Scientist: The target is a phosphopantetheine-binding protein, or possibly one domain of it, and the binder is an 89-residue minibinder.

Target sequence: MTADRVRAIWCREFQRDDISVDDDFFALGGQSLVMVRIQGAYIEELGVEVPMDQMFLNPTVASISAYIESQAATTAP

Starting design: SKSEFEKFLKKLKKAAKKDDEKAVKETLNEIAAYGEENAKSTKAFDEIKIVLKVFYLFVVAVKGMPKKKREREQDLALKNFAKEVASML

In silico complex, binder last:
């Protein structure tokens, strides 16, 4: 599940295991350097280049996962 | 100084709340000049410049949000931004 994979990336980069799909990146204390690492992980692990503005507009695990799924569908089948 | 950095942060908050991109960019340039003189190292200054660019992109990206949501996200992001830059000074 994309959301599970995104959540795992966030847990790793924030160094915590209590992140839910509704948690907001900035409310979790997200910094620019963490955001860059997460963006890199989306490319390397999920195969999707997520523009930084989309990360700001979709600041929860749930919302960015939906965006990623919409992009990955153009390459899956 | 620390009070000078806080003065720039207040100016930045005011400009972002007004959705004044020119004032945001001008204030970020002032913070960059401050960082050039006060960063721990040239590497720290390079990182400050990245943080400032990301914050500018953030301000542009959230312009379309409803005002209440935009201001909430701006407040959260500014607090994180301020801590991040301060750690490089």
């Amino acid at each position: 599940m994309t959301a599970d994979r995104v959540r795992a990336i966030w847990c790793r980069e924030f160094q915590r295991d209590d992140i839910s799909v509704d948690d907001d990146f900035f409310a979790l204390g997200g910094q620019s350097l963490v955001m860059v690492r997460i963006q890199g992980a989306y490319i390397e692990e999920l195969g999707v280049e997520v523009p930084m503005d989309q990360m700001f507009l979709n600041p929860t695990v749930a919302s960015i996962s939906a965006y990623i799924e919409s992009q990955a569908a153009t390459t899956a089948p | 100084s620390k009070s000078e950095f806080e003065k720039f942060l207040k100016k930045l908050k005011k400009a972002a709340k007004k959705d004044d991109e020119k004032a945001v960019k001008e204030t970020l340039n002032e913070i960059a000049a401050y960082g050039e003189e006060n960063a721990k190292s040239t590497k720290a200054f390079d990182e400050i410049k990245i943080v400032l660019k990301v914050f500018y992109l953030f301000v542009v990206a959230v312009k379309g949000m409803p005002k209440k949501k935009r201001e909430r996200e701006q407040d959260l992001a500014l607090k994180n931004f301020a801590k991040e830059v301060a750690s490089m000074l």

How does this design sit on the target?

Colleague: All structures and binding effects here come from computation, not experiment. The binder uses its third and fourth helices. From helix 3, V54, F58 and A61 lie against target residues F26, S32, D53 and F56, while M65 in the following loop meets target L57. On helix 4, L76 and A77 rest on target F26, N80 and E84 hydrogen-bond along the target's F26 to L33 stretch, and E73 sits near target D24.

Scientist: The first round is K83→D on binder helix 4, where the lysine has no lasting contact with the target. What happens?

Colleague: It is predicted to be beneficial, and becomes the current lead. D83 only grazes target Q31, but binder N80 gains a backbone hydrogen bond to that residue. The benefit may therefore be indirect.

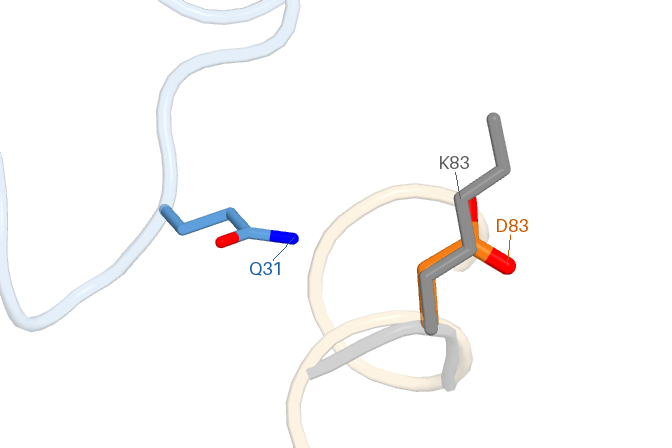
K83→D beside target Q31, with the old side chain gray, the new one orange and target residues blue. Throughout, dashed lines are the polar contacts of just the one model drawn; the description keeps to bonds found in a majority of the models.

Scientist: What about E26→D, at a binder helix 2 position that makes no steady target contact?

Colleague: The prediction is neutral. The shorter acid doesn't engage the target either, and the lead keeps E26.

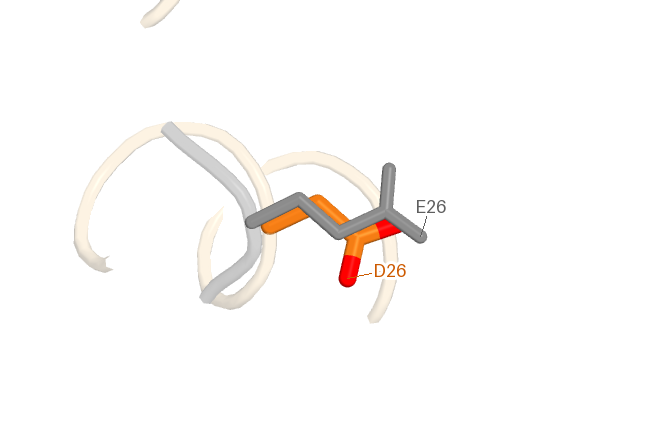
E26→D, with no target residue near enough to draw.

Scientist: Binder E84 lies against target Q31 and S32, and hydrogen-bonds to S32 and to the backbone of S32 and L33. How does E84→R fare?

Colleague: It is predicted to weaken binding greatly, leaving no reliable pose. A carboxylate suits the exposed backbone NH groups at the start of a helix, which is where S32 and L33 sit. Arginine donates hydrogen bonds instead, so it probably cannot fill that role.

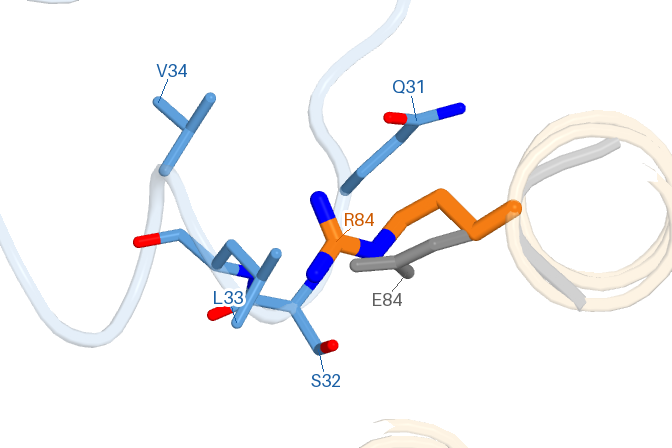
E84→R laid onto the earlier design's pose, with target Q31, S32, L33 and V34.

Scientist: On helix 3, binder F58 nestles against target F26 and F56. What does F58→I do?

Colleague: The modelled interface deteriorates sharply, and the binder can't be placed with confidence. Isoleucine is hydrophobic too, but it probably lacks the reach and flat face to meet both target rings.

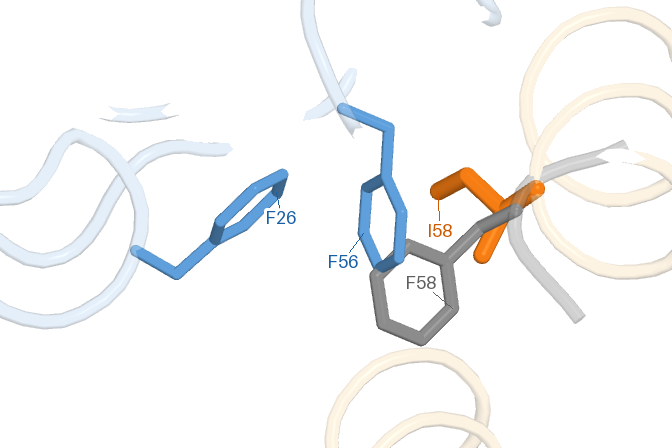
F58→I with target F26 and F56.

Scientist: Next is V51→I/N80→Y. Binder V51 just brushes target S32. N80 lies against target G29 and G30, with backbone hydrogen bonds involving F26, G30 and Q31.

Colleague: The pair is predicted to be strongly deleterious, with no dependable pose. I suspect the tyrosine, which replaces a compact amide fitted to the target's loop, but the two substitutions can't be separated.

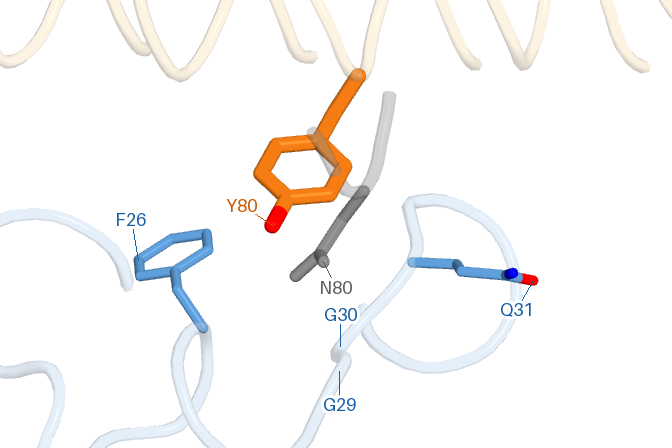
N80→Y with target F26, G29, G30 and Q31.

Scientist: And E84→Y, replacing the binder glutamate that bonds to target S32 and L33?

Colleague: Predicted binding is again far weaker, and the placement is uncertain. Tyrosine carries no positive charge, so the common problem with arginine is likely the lost carboxylate, perhaps along with added bulk.

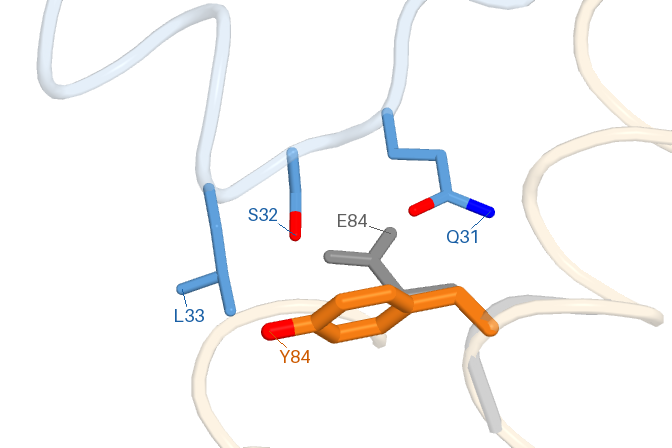
E84→Y laid onto the earlier design's pose, with target Q31, S32 and L33.

Scientist: Binder L57, on helix 3, makes only glancing contact with target F56. Does L57→I change anything?

Colleague: It is predicted to be neutral, so the lead stays. I57 settles against target D53 and F56, and binder E47 meets target L33, but these added contacts apparently bring little.

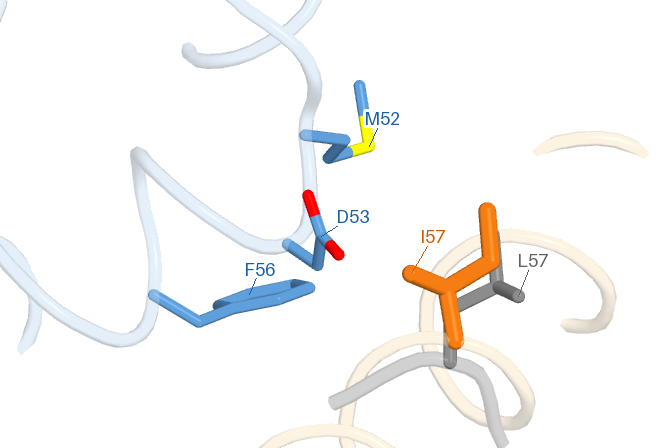
L57→I with target M52, D53 and F56.

Scientist: What about L57→W, for that same leucine at the edge of target F56?

Colleague: The modelled interface deteriorates, and no trustworthy pose emerges. The large, rigid indole may be hard to accommodate there.

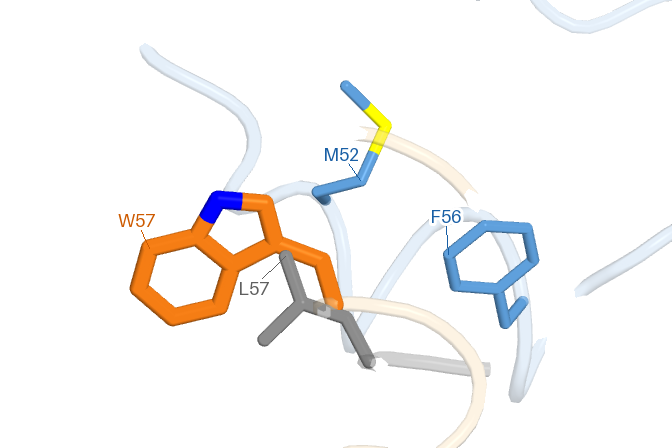
L57→W with target M52 and F56.

Scientist: Binder L76, on helix 4, covers target F26 and A27. How does L76→R come out?

Colleague: It is predicted to weaken binding. R76 still meets F26, but not A27. Binder A77 loses its contact with F26, N80 loses its hydrogen bond to that residue's backbone, and E73 is no longer near target D24. A long, charged side chain seems to unsettle this nonpolar patch.

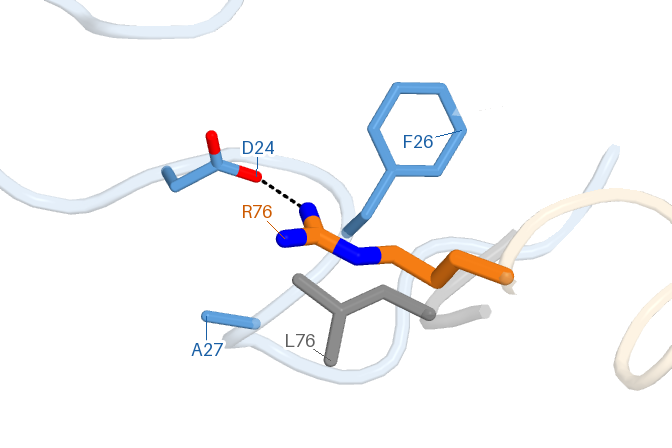
L76→R with target D24, F26 and A27.

Scientist: And the opposite charge, L76→E, in place of the leucine on target F26 and A27?

Colleague: That is also predicted to be deleterious, and the pose is unresolved. Since both charges do worse, leucine's hydrophobic character is probably what counts.

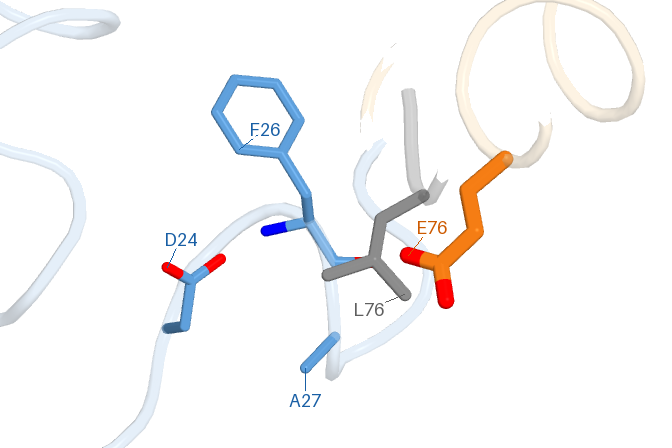
L76→E with target D24, F26 and A27.

Scientist: Its neighbour, binder A77, touches target F26. What follows from A77→W?

Colleague: Predicted binding is about the same, and the lead keeps alanine. W77 reaches target F26 and F56, binder E47 and M88 meet target L33, and binder V51 meets S32. However, N80 loses its packing on target G30 and its backbone hydrogen bond to Q31. The gains and losses may cancel.

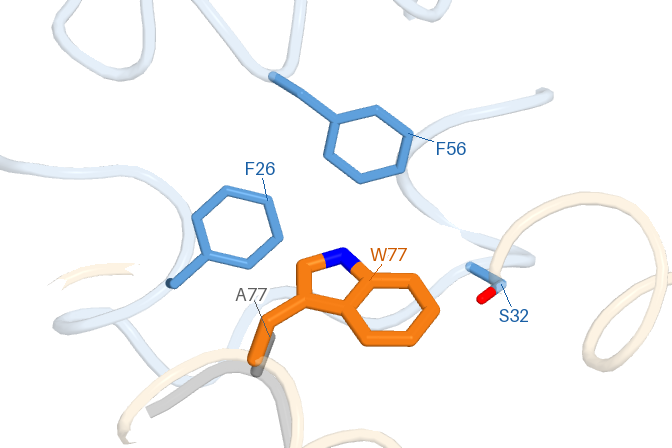
A77→W with target F26, S32 and F56.

Scientist: Now L57→R, again replacing the binder leucine that skims target F56. What is the result?

Colleague: The modelled interface improves greatly, and this becomes the current lead. R57 forms a salt bridge with target D53, while binder F81 comes to rest on target Q31 and S32. Isoleucine and tryptophan brought no benefit here, which suggests that pairing with the acid matters more than nonpolar bulk.

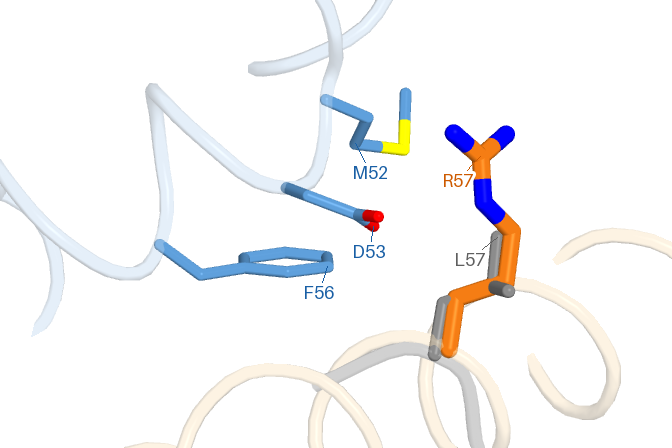
L57→R with target M52, D53 and F56.

Scientist: Then comes V54→F/E73→Q. Binder V54 contacts target S32, M52 and F56, and binder E73 sits near the similarly charged target D24.

Colleague: Together they are predicted to strengthen binding, and both enter the current lead. F54 lies against S32, V36 and M52, giving up F56, and Q73 hydrogen-bonds to D24. Fuller packing and relief of charge repulsion are both plausible, but neither substitution can be credited alone.

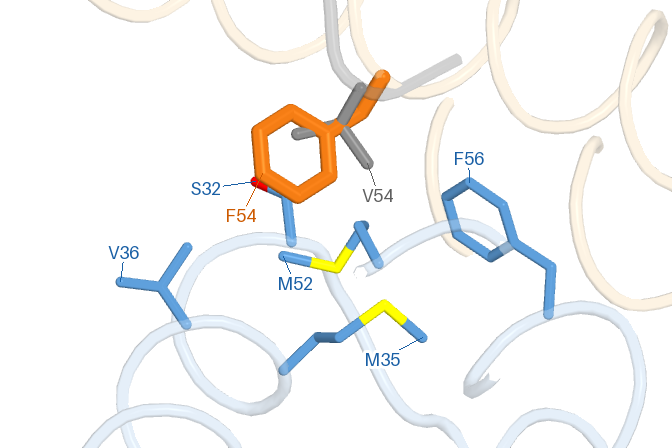
V54→F with target S32, M35, V36, M52 and F56.

Scientist: What does E37→K do on binder helix 2, where the glutamate has no consistent target partner?

Colleague: The charge reversal is predicted to be neutral and isn't kept. The lysine finds no partner either.

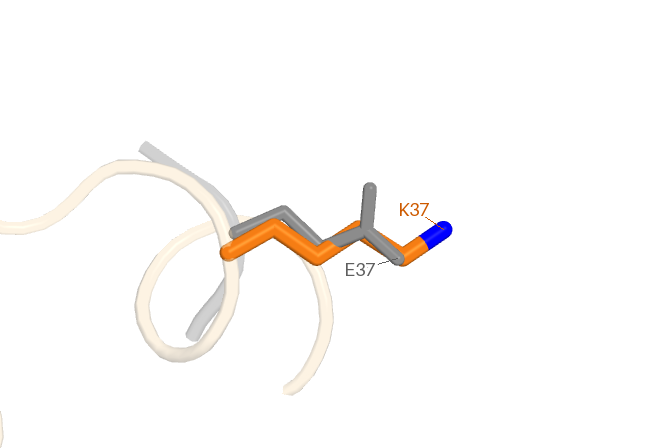
E37→K, with no target residue within drawing range.

Scientist: Back to binder F58, against target F26 and F56. How about F58→M?

Colleague: The substitution is predicted to be deleterious. M58 keeps F56 but loses F26. Binder Q73 trades its bond to target D24 for contact with F26 and a hydrogen bond to the F56 backbone, and binder F54 picks up target M35. Taken with isoleucine, this suggests that the aromatic ring is what spans both target phenylalanines.

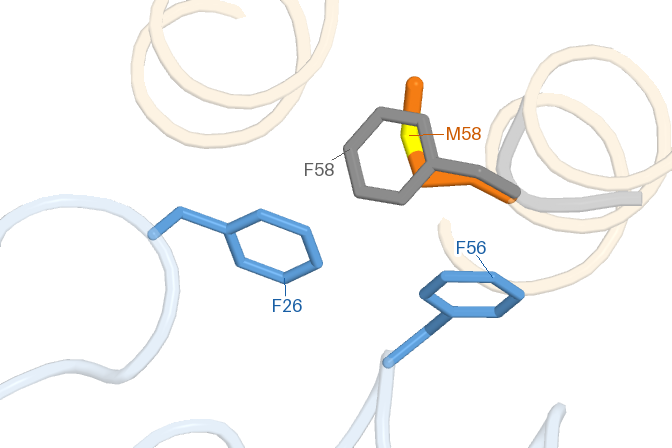
F58→M with target F26 and F56.

Scientist: Binder Q73 hydrogen-bonds to target D24 in the current lead. What happens with Q73→H?

Colleague: The modelled interface deteriorates. H73 leaves D24, lies against target F26 and P59, and hydrogen-bonds to the F56 backbone. Further along the binder, F81 loses target Q31 and S32, and E84 loses its bond to the L33 backbone. The new contacts may shift helix 4 at the expense of its other end.

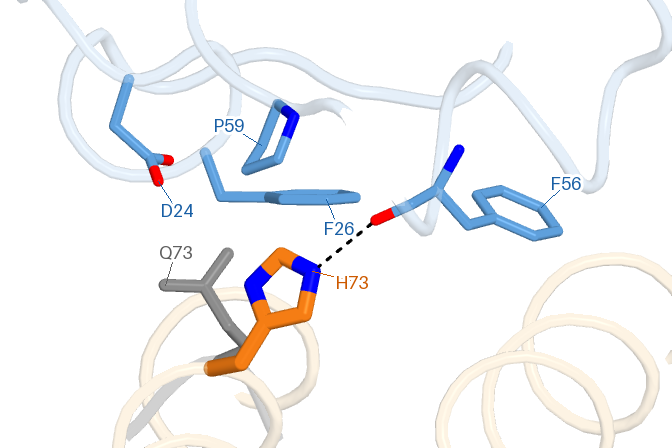
Q73→H with target D24, F26, F56 and P59.

Scientist: And F45→L, at a binder helix 3 position without steady target contact?

Colleague: The predicted effect is neutral, so the lead stands. L45 doesn't engage the target either. Binder F54 adds target M35 and F56 while binder F81 loses S32, with no evident net effect.

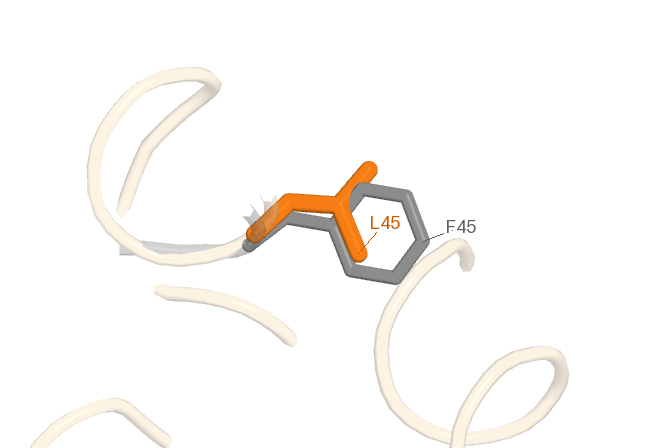
F45→L, with no target residue close enough to show.

Scientist: Which design comes out best overall?

Colleague: The one carrying V54→F/L57→R/E73→Q/K83→D. It is predicted to bind far better than the start, with a confidently modelled interface.

Final design: SKSEFEKFLKKLKKAAKKDDEKAVKETLNEIAAYGEENAKSTKAFDEIKIVLKFFYRFVVAVKGMPKKKRERQQDLALKNFADEVASML

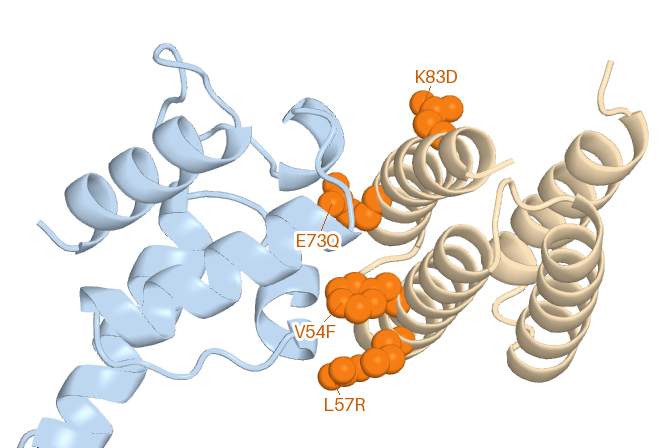
The final complex, with the target pale blue, the binder pale orange and side chains that differ from the start as orange spheres.

Scientist: So what does this target want from a binder?

Colleague: The predictions favor a hydrophobic centre with well-matched polar groups around it. At the centre, they favor phenylalanine at binder position 58, across target F26 and F56, and leucine at 76, over F26 and A27. At the edges, they favor arginine at 57 to pair with target D53, and glutamate at 84 to accept hydrogen bonds from S32 and L33.

Aspartate at 83 is favored too, perhaps indirectly. Phenylalanine at 54 and glutamine at 73 are supported as a pair, and N80 looks worth keeping for its hold on the target backbone, though it is never changed alone.

The predictions argue against isoleucine or methionine at 58, either charge at 76, arginine or tyrosine at 84, tryptophan at 57 and histidine at 73. Substitutions away from the interface at 26, 37 and 45 make little predicted difference, and extra packing, as at 77, need not help if it displaces existing hydrogen bonds.